The target is the YubB ferredoxin-like domain-containing protein from Mycolicibacterium.

Target sequence: MGYDAHSVDVNFTIPAADTDAALAAVNALTGCTYASLSDAIHEETFFEDCTEDAEYGFSFGFYSARWTLFTEKILKAVAPFAHPGSYARFQSGDDSLFGFLVADGCLQDEVGHFEWTTSRQSPPITRL

Starting nanobody, numbered sequentially along the chain: EVQLVESGGGLVQAGGSLRLSCVASGITISNDLMAWYRQPPGNERDWVATIALDYAKYADSVKGRFTVSRDNAKNTLYLQMNSLEPEDTATYYCWDLQYEIWGQGTLVTVSS

In silico complex, binder last:
């Protein structure tokens, strides 16, 4: 039916000067009148430990819950107002890696992969 | 049925001005997050400007020259383009986040 997602790395921040605009975007999307981004994000998503500071802005915290498609829409709403290069990256319950990157004023999809690497400092070893 | 229709494109000399319109039907856009994008010939679509309520953000390449606005009574989004340059030549599209829909585009050609 759906799936769980767990954030693996989140660096998604909105400058203090743009938090009112980001909040307006979320309120327009949701039809609500939240007083702060912290309230809006905590009510509309399962992100936790978000920080909001009048001088330094808003930062998303971590995510560990059922994935909601509305979460992606919330990220799309705030993306034009986030620091360029902001990202949020997740692992789904089936170990798929997915994420989002703020570039060109919008939210872009990312797909991740696990890989093995070989250390170049070790001599070749045969172990059975 | 939800539709966005852009208009106001055309041929203009460098240094000139144009105002693009994006008329929405089937929705009221007064609060929606909306954006303008452009696709130069043979290139990818680039972000131009975003409006949410009365807040606006602009790409660095258009900042100070372009202004996004909307008229709630006409259910219309605008892009005022001043001091146009040849590199502004592109097909311009409007986009609405709520419905995740695009318009059909309007061509702007800026000649030297």
């Amino acid at each position: 039916m759906g799936y769980d997602a767990h954030s693996v790395d989140v660096n998604f921040t909105i400058p203090a000067a743009d938090t009112d605009a980001a909040l307006a975007a979320v309120n327009a999307l949701t039809g609500c009148t939240y007083a702060s981004l912290s309230d809006a994000i905590h009510e509309e998503t399962f992100f936790e430990d978000c920080t909001e500071d009048a001088e330094y802005g808003f930062s998303f915290g971590f995510y560990s819950a059922r994935w909601t498609l509305f979460t992606e829409k919330i990220l799309k709403a705030v993306a034009p107002f986030a620091h360029p290069g902001s990202y949020a990256r997740f692992q789904s319950g089936d170990d798929s890696l997915f994420g989002f990157l703020v570039a060109d004023g919008c939210l872009q999809d990312e797909v991740g992969h696990f890989e093995w690497t070989t250390s170049r400092q070790s001599p070749p070893i045969t172990r059975l | 049925e939800v539709q966005l229709v852009e208009s106001g494109g055309g041929l203009v000399q460098a240094g000139g001005s144009l105002r693009l319109s994006c008329v929405a039907s089937g929705i009221t856009i007064s609060n929606d997050l909306m954006a303008w994008y452009r696709q130069p010939p043979g290139n990818e679509r680039d972000w131009v400007a975003t409006i949410a309520l009365d807040y606006a953000k602009y790409a660095d390449s258009v900042k100070g020259r372009f202004t996004v606005s909307r008229d709630n009574a006409k259910n219309t989004l605008y892009l005022q383009m001043n001091s146009l340059e040849p590199e502004d030549t592109a097909t311009y599209y409007c986009w609405d986040l709520q419905y995740e829909i695009w318009g059909q585009g309007t061509l702007v050609t800026v000649s030297s």

All structures and outcomes here are computed predictions, not measurements.

Changing L to F at position 53 and Q to N at position 98 of the binder is predicted to be favorable for binding. In CDR2, L53 touches only target A24, while the larger ring also reaches N27 and A28. In CDR3, N98 keeps the backbone hydrogen bond to target K73, adds a hydrogen bond to the backbone of A28 and rests against L29. Framework Y37 and W47 gain contacts with target C106 and P80, respectively, though binder E100 loses its salt bridge to K76. Either substitution could be responsible, and both carry forward into the best design so far.

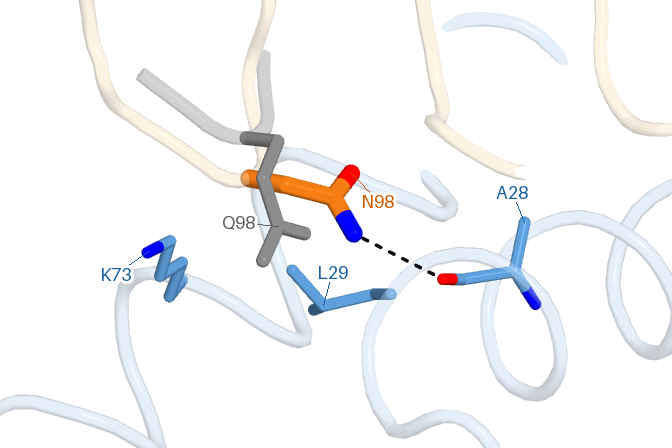
Q to N at position 98 beside target A28, L29 and K73, with the old side chain gray, the new one orange and target residues blue. Throughout, dashed lines are the polar contacts of just the one model drawn; the text follows the consensus of the predictions, so the two can differ.

The short version for Y to G at position 55: much worse predicted binding. This CDR2 tyrosine lies across D20, A21 and A24 on a target helix. Glycine removes that cover and loosens the backbone, which may be why the mutant has no reliable bound arrangement.

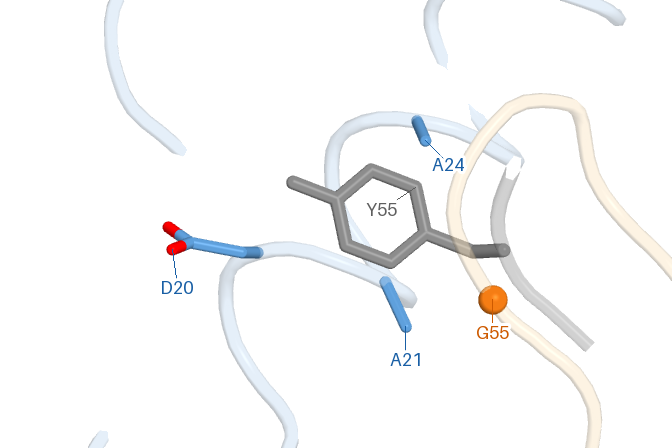
Y to G at position 55, with target D20, A21 and A24.

If Y is changed to N at position 55, binding is expected to be far poorer. The mutant cannot be placed on the target with confidence. Asparagine is probably too short and polar to replace the ring over target A21 and A24.

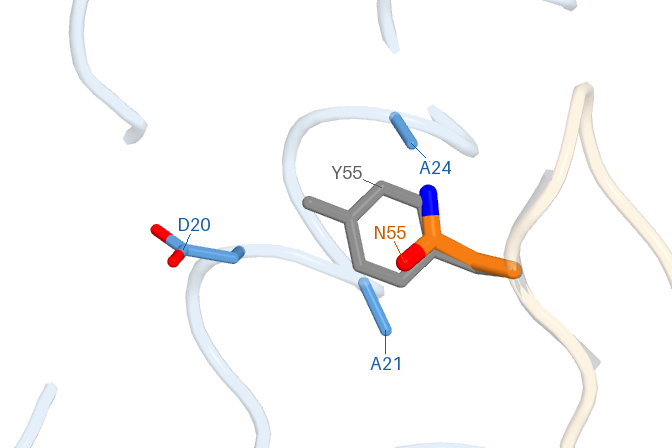
Y to N at position 55, with target D20, A21 and A24.

If you change T to R at position 50, predicted binding drops sharply. The compact CDR2 threonine sits against target P80, and with arginine no convincing complex forms. A long, charged side chain probably does not fit beside this nonpolar ring.

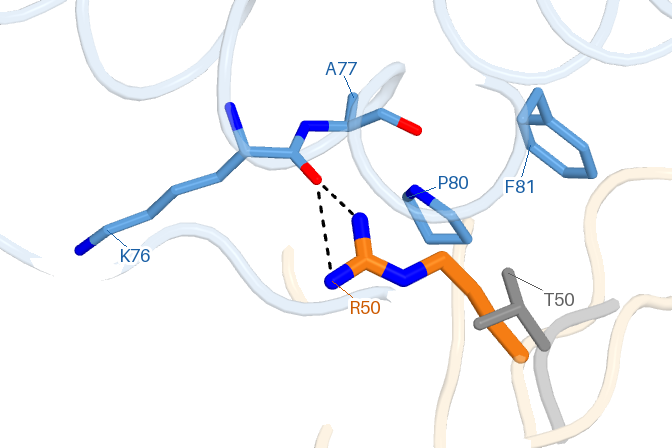
T to R at position 50, with target K76, A77, P80 and F81.

Changing F to N at position 53 is predicted to be unfavorable for binding. Phenylalanine spans target A24, N27 and A28, whereas asparagine only grazes A24. A small amide seems a poor match for this alanine-rich helix face.

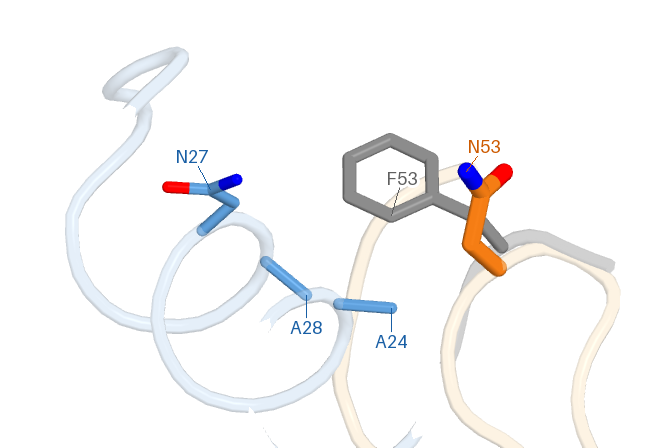
F to N at position 53, with target A24, N27 and A28.

In short, F to V at position 53 means much worse predicted binding. Valine is nonpolar, yet the mutant finds no dependable placement. Hydrophobicity alone appears insufficient: this short, branched side chain probably cannot reach along target A24, N27 and A28 as the ring does.

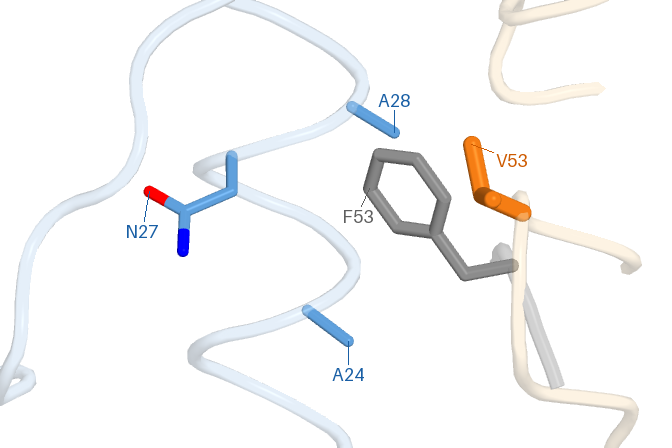
F to V at position 53, with target A24, N27 and A28.

If T is changed to A at position 50, binding is expected to be poorer. Alanine still meets target P80, but nearby binder A52 loses contact with target A24. The smaller side chain may fill the space less well and alter how CDR2 sits.

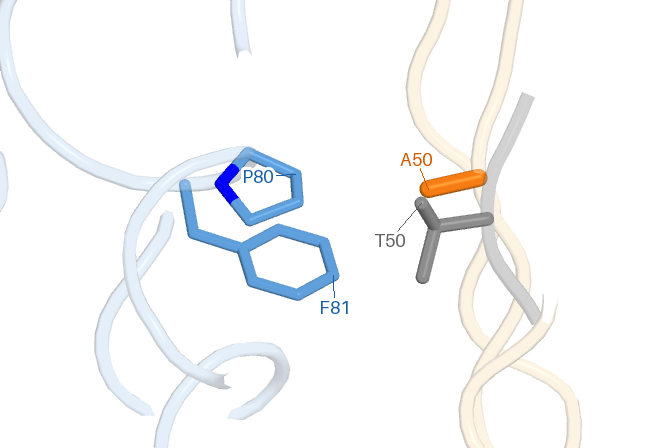
T to A at position 50, with target P80 and F81.

If you change N to D at position 31 and L to V at position 97, predicted binding goes down. CDR1 residue 31 only brushes target A28 in either form. In CDR3, L97 nestles among target L29, K73, K76 and A77, while valine keeps just the backbone hydrogen bond to K73, and neighboring N98 loses its own. Lost leucine packing is the likelier cause, although the new charge is not tested separately.

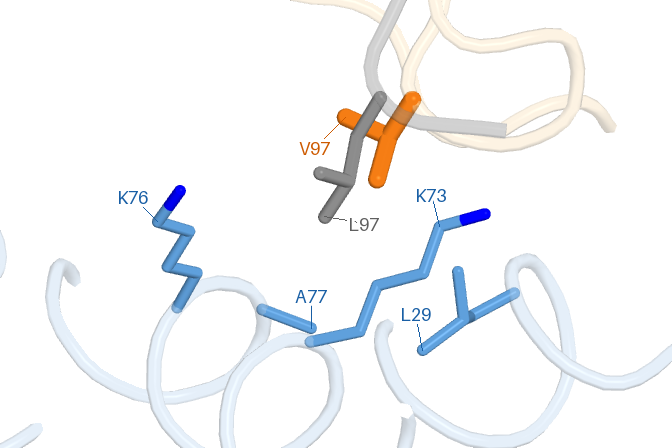
L to V at position 97, with target L29, K73, K76 and A77.

Changing Y to R at position 55 and N to I at position 98 is predicted to be strongly unfavorable. No trustworthy complex emerges. Arginine brings a charge where tyrosine covers target A21 and A24, and isoleucine has no amide to hydrogen bond with the backbone of target A28. Either could account for the loss.

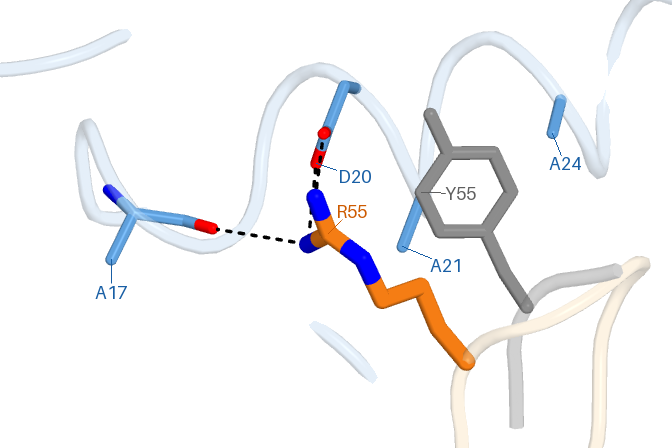
Y to R at position 55, with target A17, D20, A21 and A24.

The short version for K to V at position 57 with E to Q at position 100: far worse predicted binding. Binder K57 forms a salt bridge with target D18, hydrogen bonds to the backbone of P80 and leans on F81, while binder E100 pairs with target K73. The mutant lacks both charges and has no clear docking position. The salt bridges probably matter, but their shares cannot be separated.

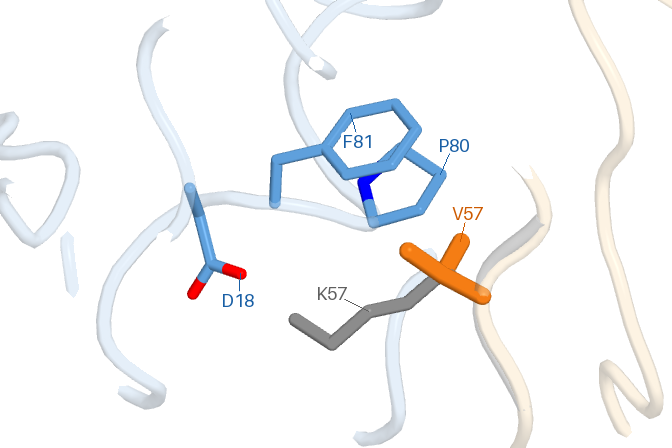
K to V at position 57, laid onto the earlier design's pose, with target D18, P80 and F81.

If F is changed to H at position 53, binding is expected to be weaker. Histidine holds none of the contacts with target A24, N27 and A28 steadily. Binder A52 also loses target A24, although K57 gains packing against P80. A smaller, more polar ring apparently cannot stand in for phenylalanine.

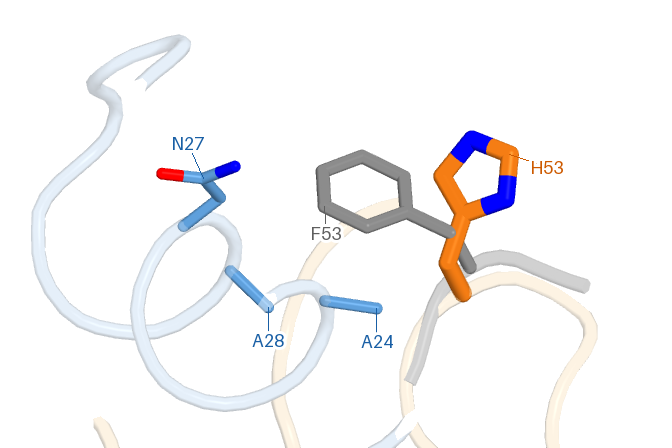
F to H at position 53, with target A24, N27 and A28.

If you change Y to M at position 55, predicted binding stays about the same. Methionine covers target D20, A21 and A24 just as tyrosine does, suggesting that the site needs a sizable, mostly nonpolar side chain more than a ring or hydroxyl. The best design so far keeps Y55.

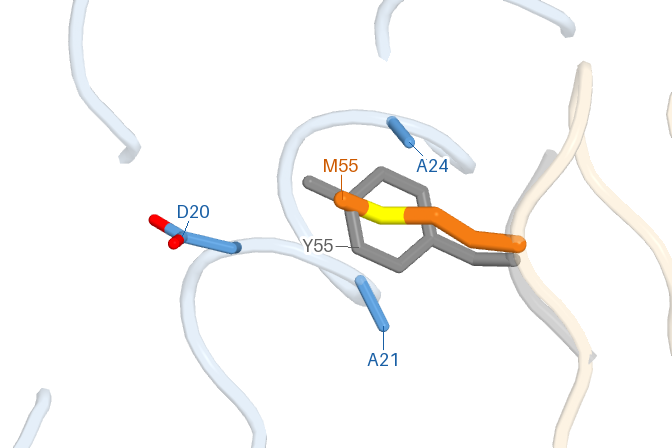
Y to M at position 55, with target D20, A21 and A24.

Changing D to E at position 54 is predicted to be favorable for binding. The substitution keeps the negative charge and lengthens this CDR2 side chain by one carbon. Neither residue makes a lasting contact with the target, so the contacts do not explain the gain. E54 joins F53 and N98 in the best design so far.

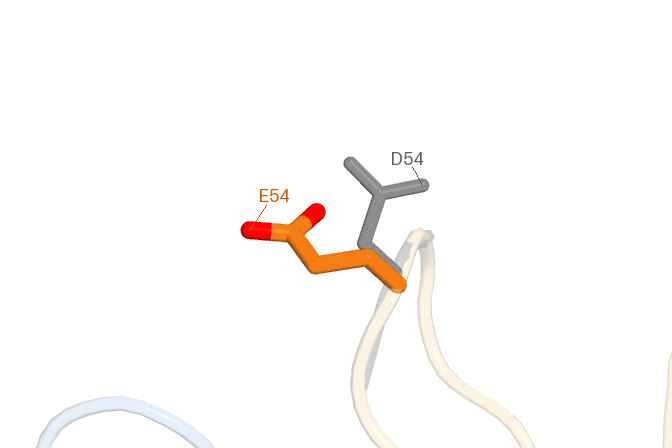
D to E at position 54, with no target residue close enough to be drawn.

In brief, T to I at position 50 means worse predicted binding. Isoleucine reaches target F81 as well as P80, and binder K57 gains packing against P80, but binder L97 stops packing against target K73 and K76. Extra bulk under CDR2 may come at the expense of the fit at CDR3.

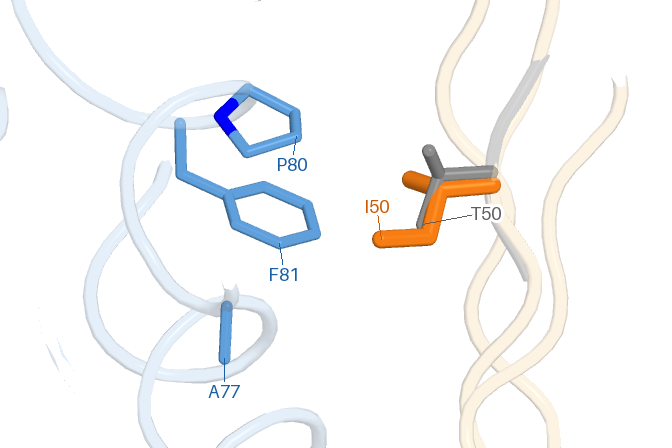
T to I at position 50, with target A77, P80 and F81.

If T is changed to F at position 50 and N to G at position 98, binding is expected to be much poorer. The mutant's placement is uncertain. Phenylalanine may crowd target P80, and glycine removes the side chain that meets target A28 and L29, so neither substitution can take the blame alone.

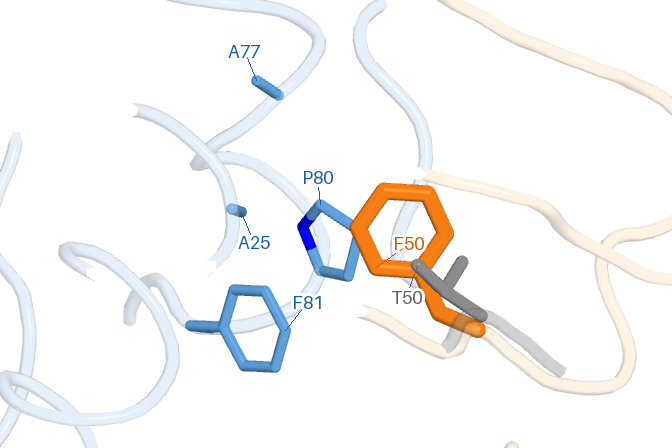
T to F at position 50, with target A25, A77, P80 and F81.

If you change Y to G at position 55, now alongside E54, predicted binding falls steeply. Once again there is no reliable complex. The longer neighbor evidently does not make up for leaving target D20, A21 and A24 uncovered.

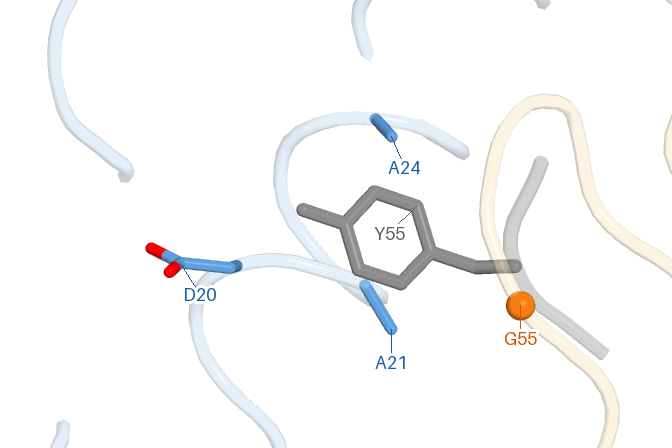
Y to G at position 55, with target D20, A21 and A24.

Changing E to K at position 100 is predicted to be highly unfavorable. The CDR3 glutamate lies against target K73 and forms a salt bridge with it. Reversing the charge probably turns attraction into repulsion, with target K76 also nearby, and leaves the mutant without a credible binding arrangement.

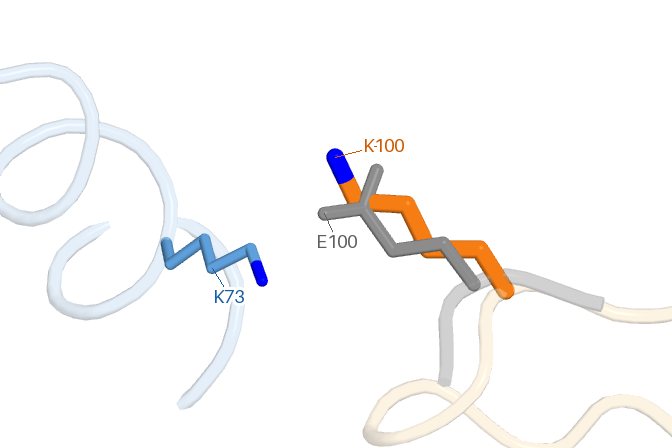
E to K at position 100, with target K73.

The short version for L to A at position 33: binding is predicted to be much weaker. This CDR1 leucine bridges target A25 and A77, on separate helical stretches. Alanine only skims A25 and A28, and binder L97 loses its packing against target K73. The substitution probably leaves a gap in the nonpolar middle of the interface.

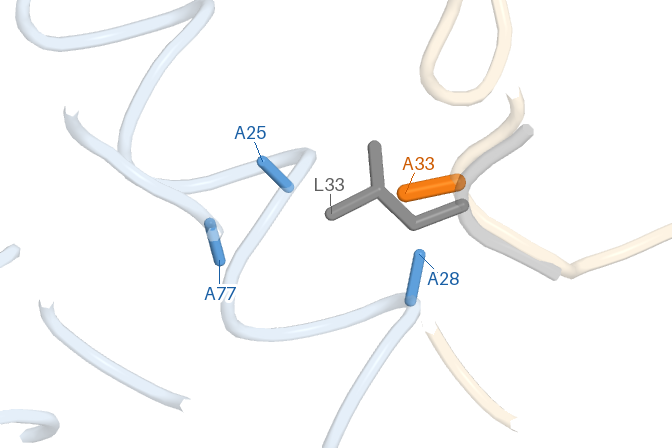
L to A at position 33, with target A25, A28 and A77.

If A is changed to V at position 52, binding is expected to be better. This CDR2 alanine touches target A24 and A25, whereas valine touches A25 and F81, plausibly filling nonpolar space between the helices. Binder E100 regains its salt bridge with target K76. The predicted gain comes despite binder L33, W47 and F53 losing contact with target A25, P80 and N27, respectively. V52 is kept.

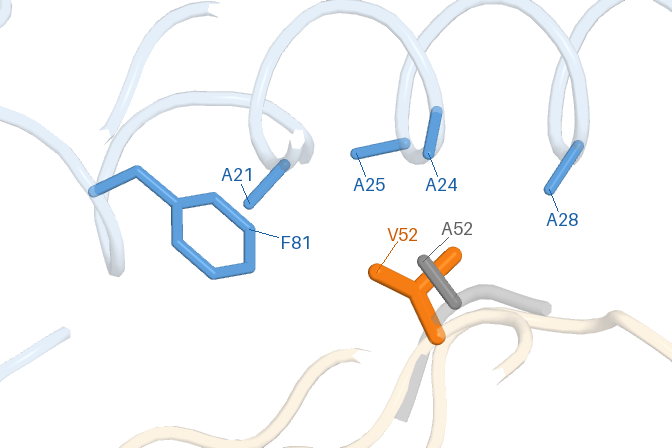
A to V at position 52, with target A21, A24, A25, A28 and F81.

The best design overall carries V52, F53, E54 and N98. Its interface is modelled with confidence, and it is predicted to bind far better than the starting nanobody.

Final sequence: EVQLVESGGGLVQAGGSLRLSCVASGITISNDLMAWYRQPPGNERDWVATIVFEYAKYADSVKGRFTVSRDNAKNTLYLQMNSLEPEDTATYYCWDLNYEIWGQGTLVTVSS

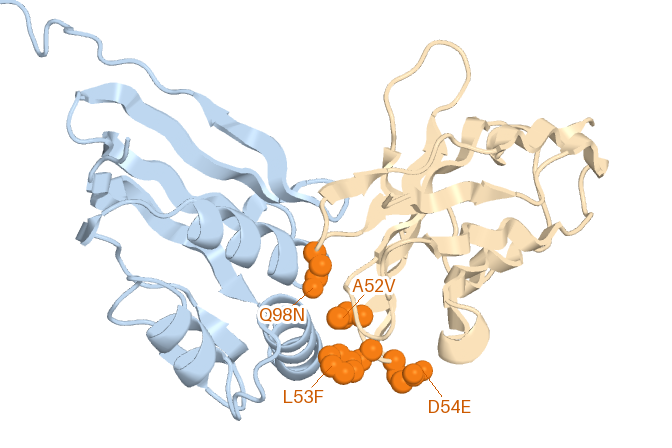
The whole final complex, with the target pale blue, the binder pale orange and side chains that differ from the start as orange spheres.

The predictions favor a binder that covers this target's alanine-rich helices with nonpolar side chains of the right size. On the binder, that means leucine at 33 against target A77, valine at 52 against A25 and F81, and phenylalanine at 53 over A24 and A28. Position 55 takes tyrosine or methionine across target D20, A21 and A24, and position 97 probably needs leucine's reach. Position 50, against target P80, favors threonine over both the smaller and the larger residues tried.

Around this core, the favored design pairs binder K57 with target D18 and binder E100 with target K73 and K76, while N98 hydrogen bonds to the target backbone at A28. Support for K57 and N98 comes only from paired substitutions. Binder E54 is favored for reasons the contacts do not reveal, and framework W47 meets target D104 and G105 but is untested.

The predictions argue against shrinking position 33, putting short or more polar residues at 53, using glycine or asparagine at 55, adding bulk at 50, or placing a positive charge at 100.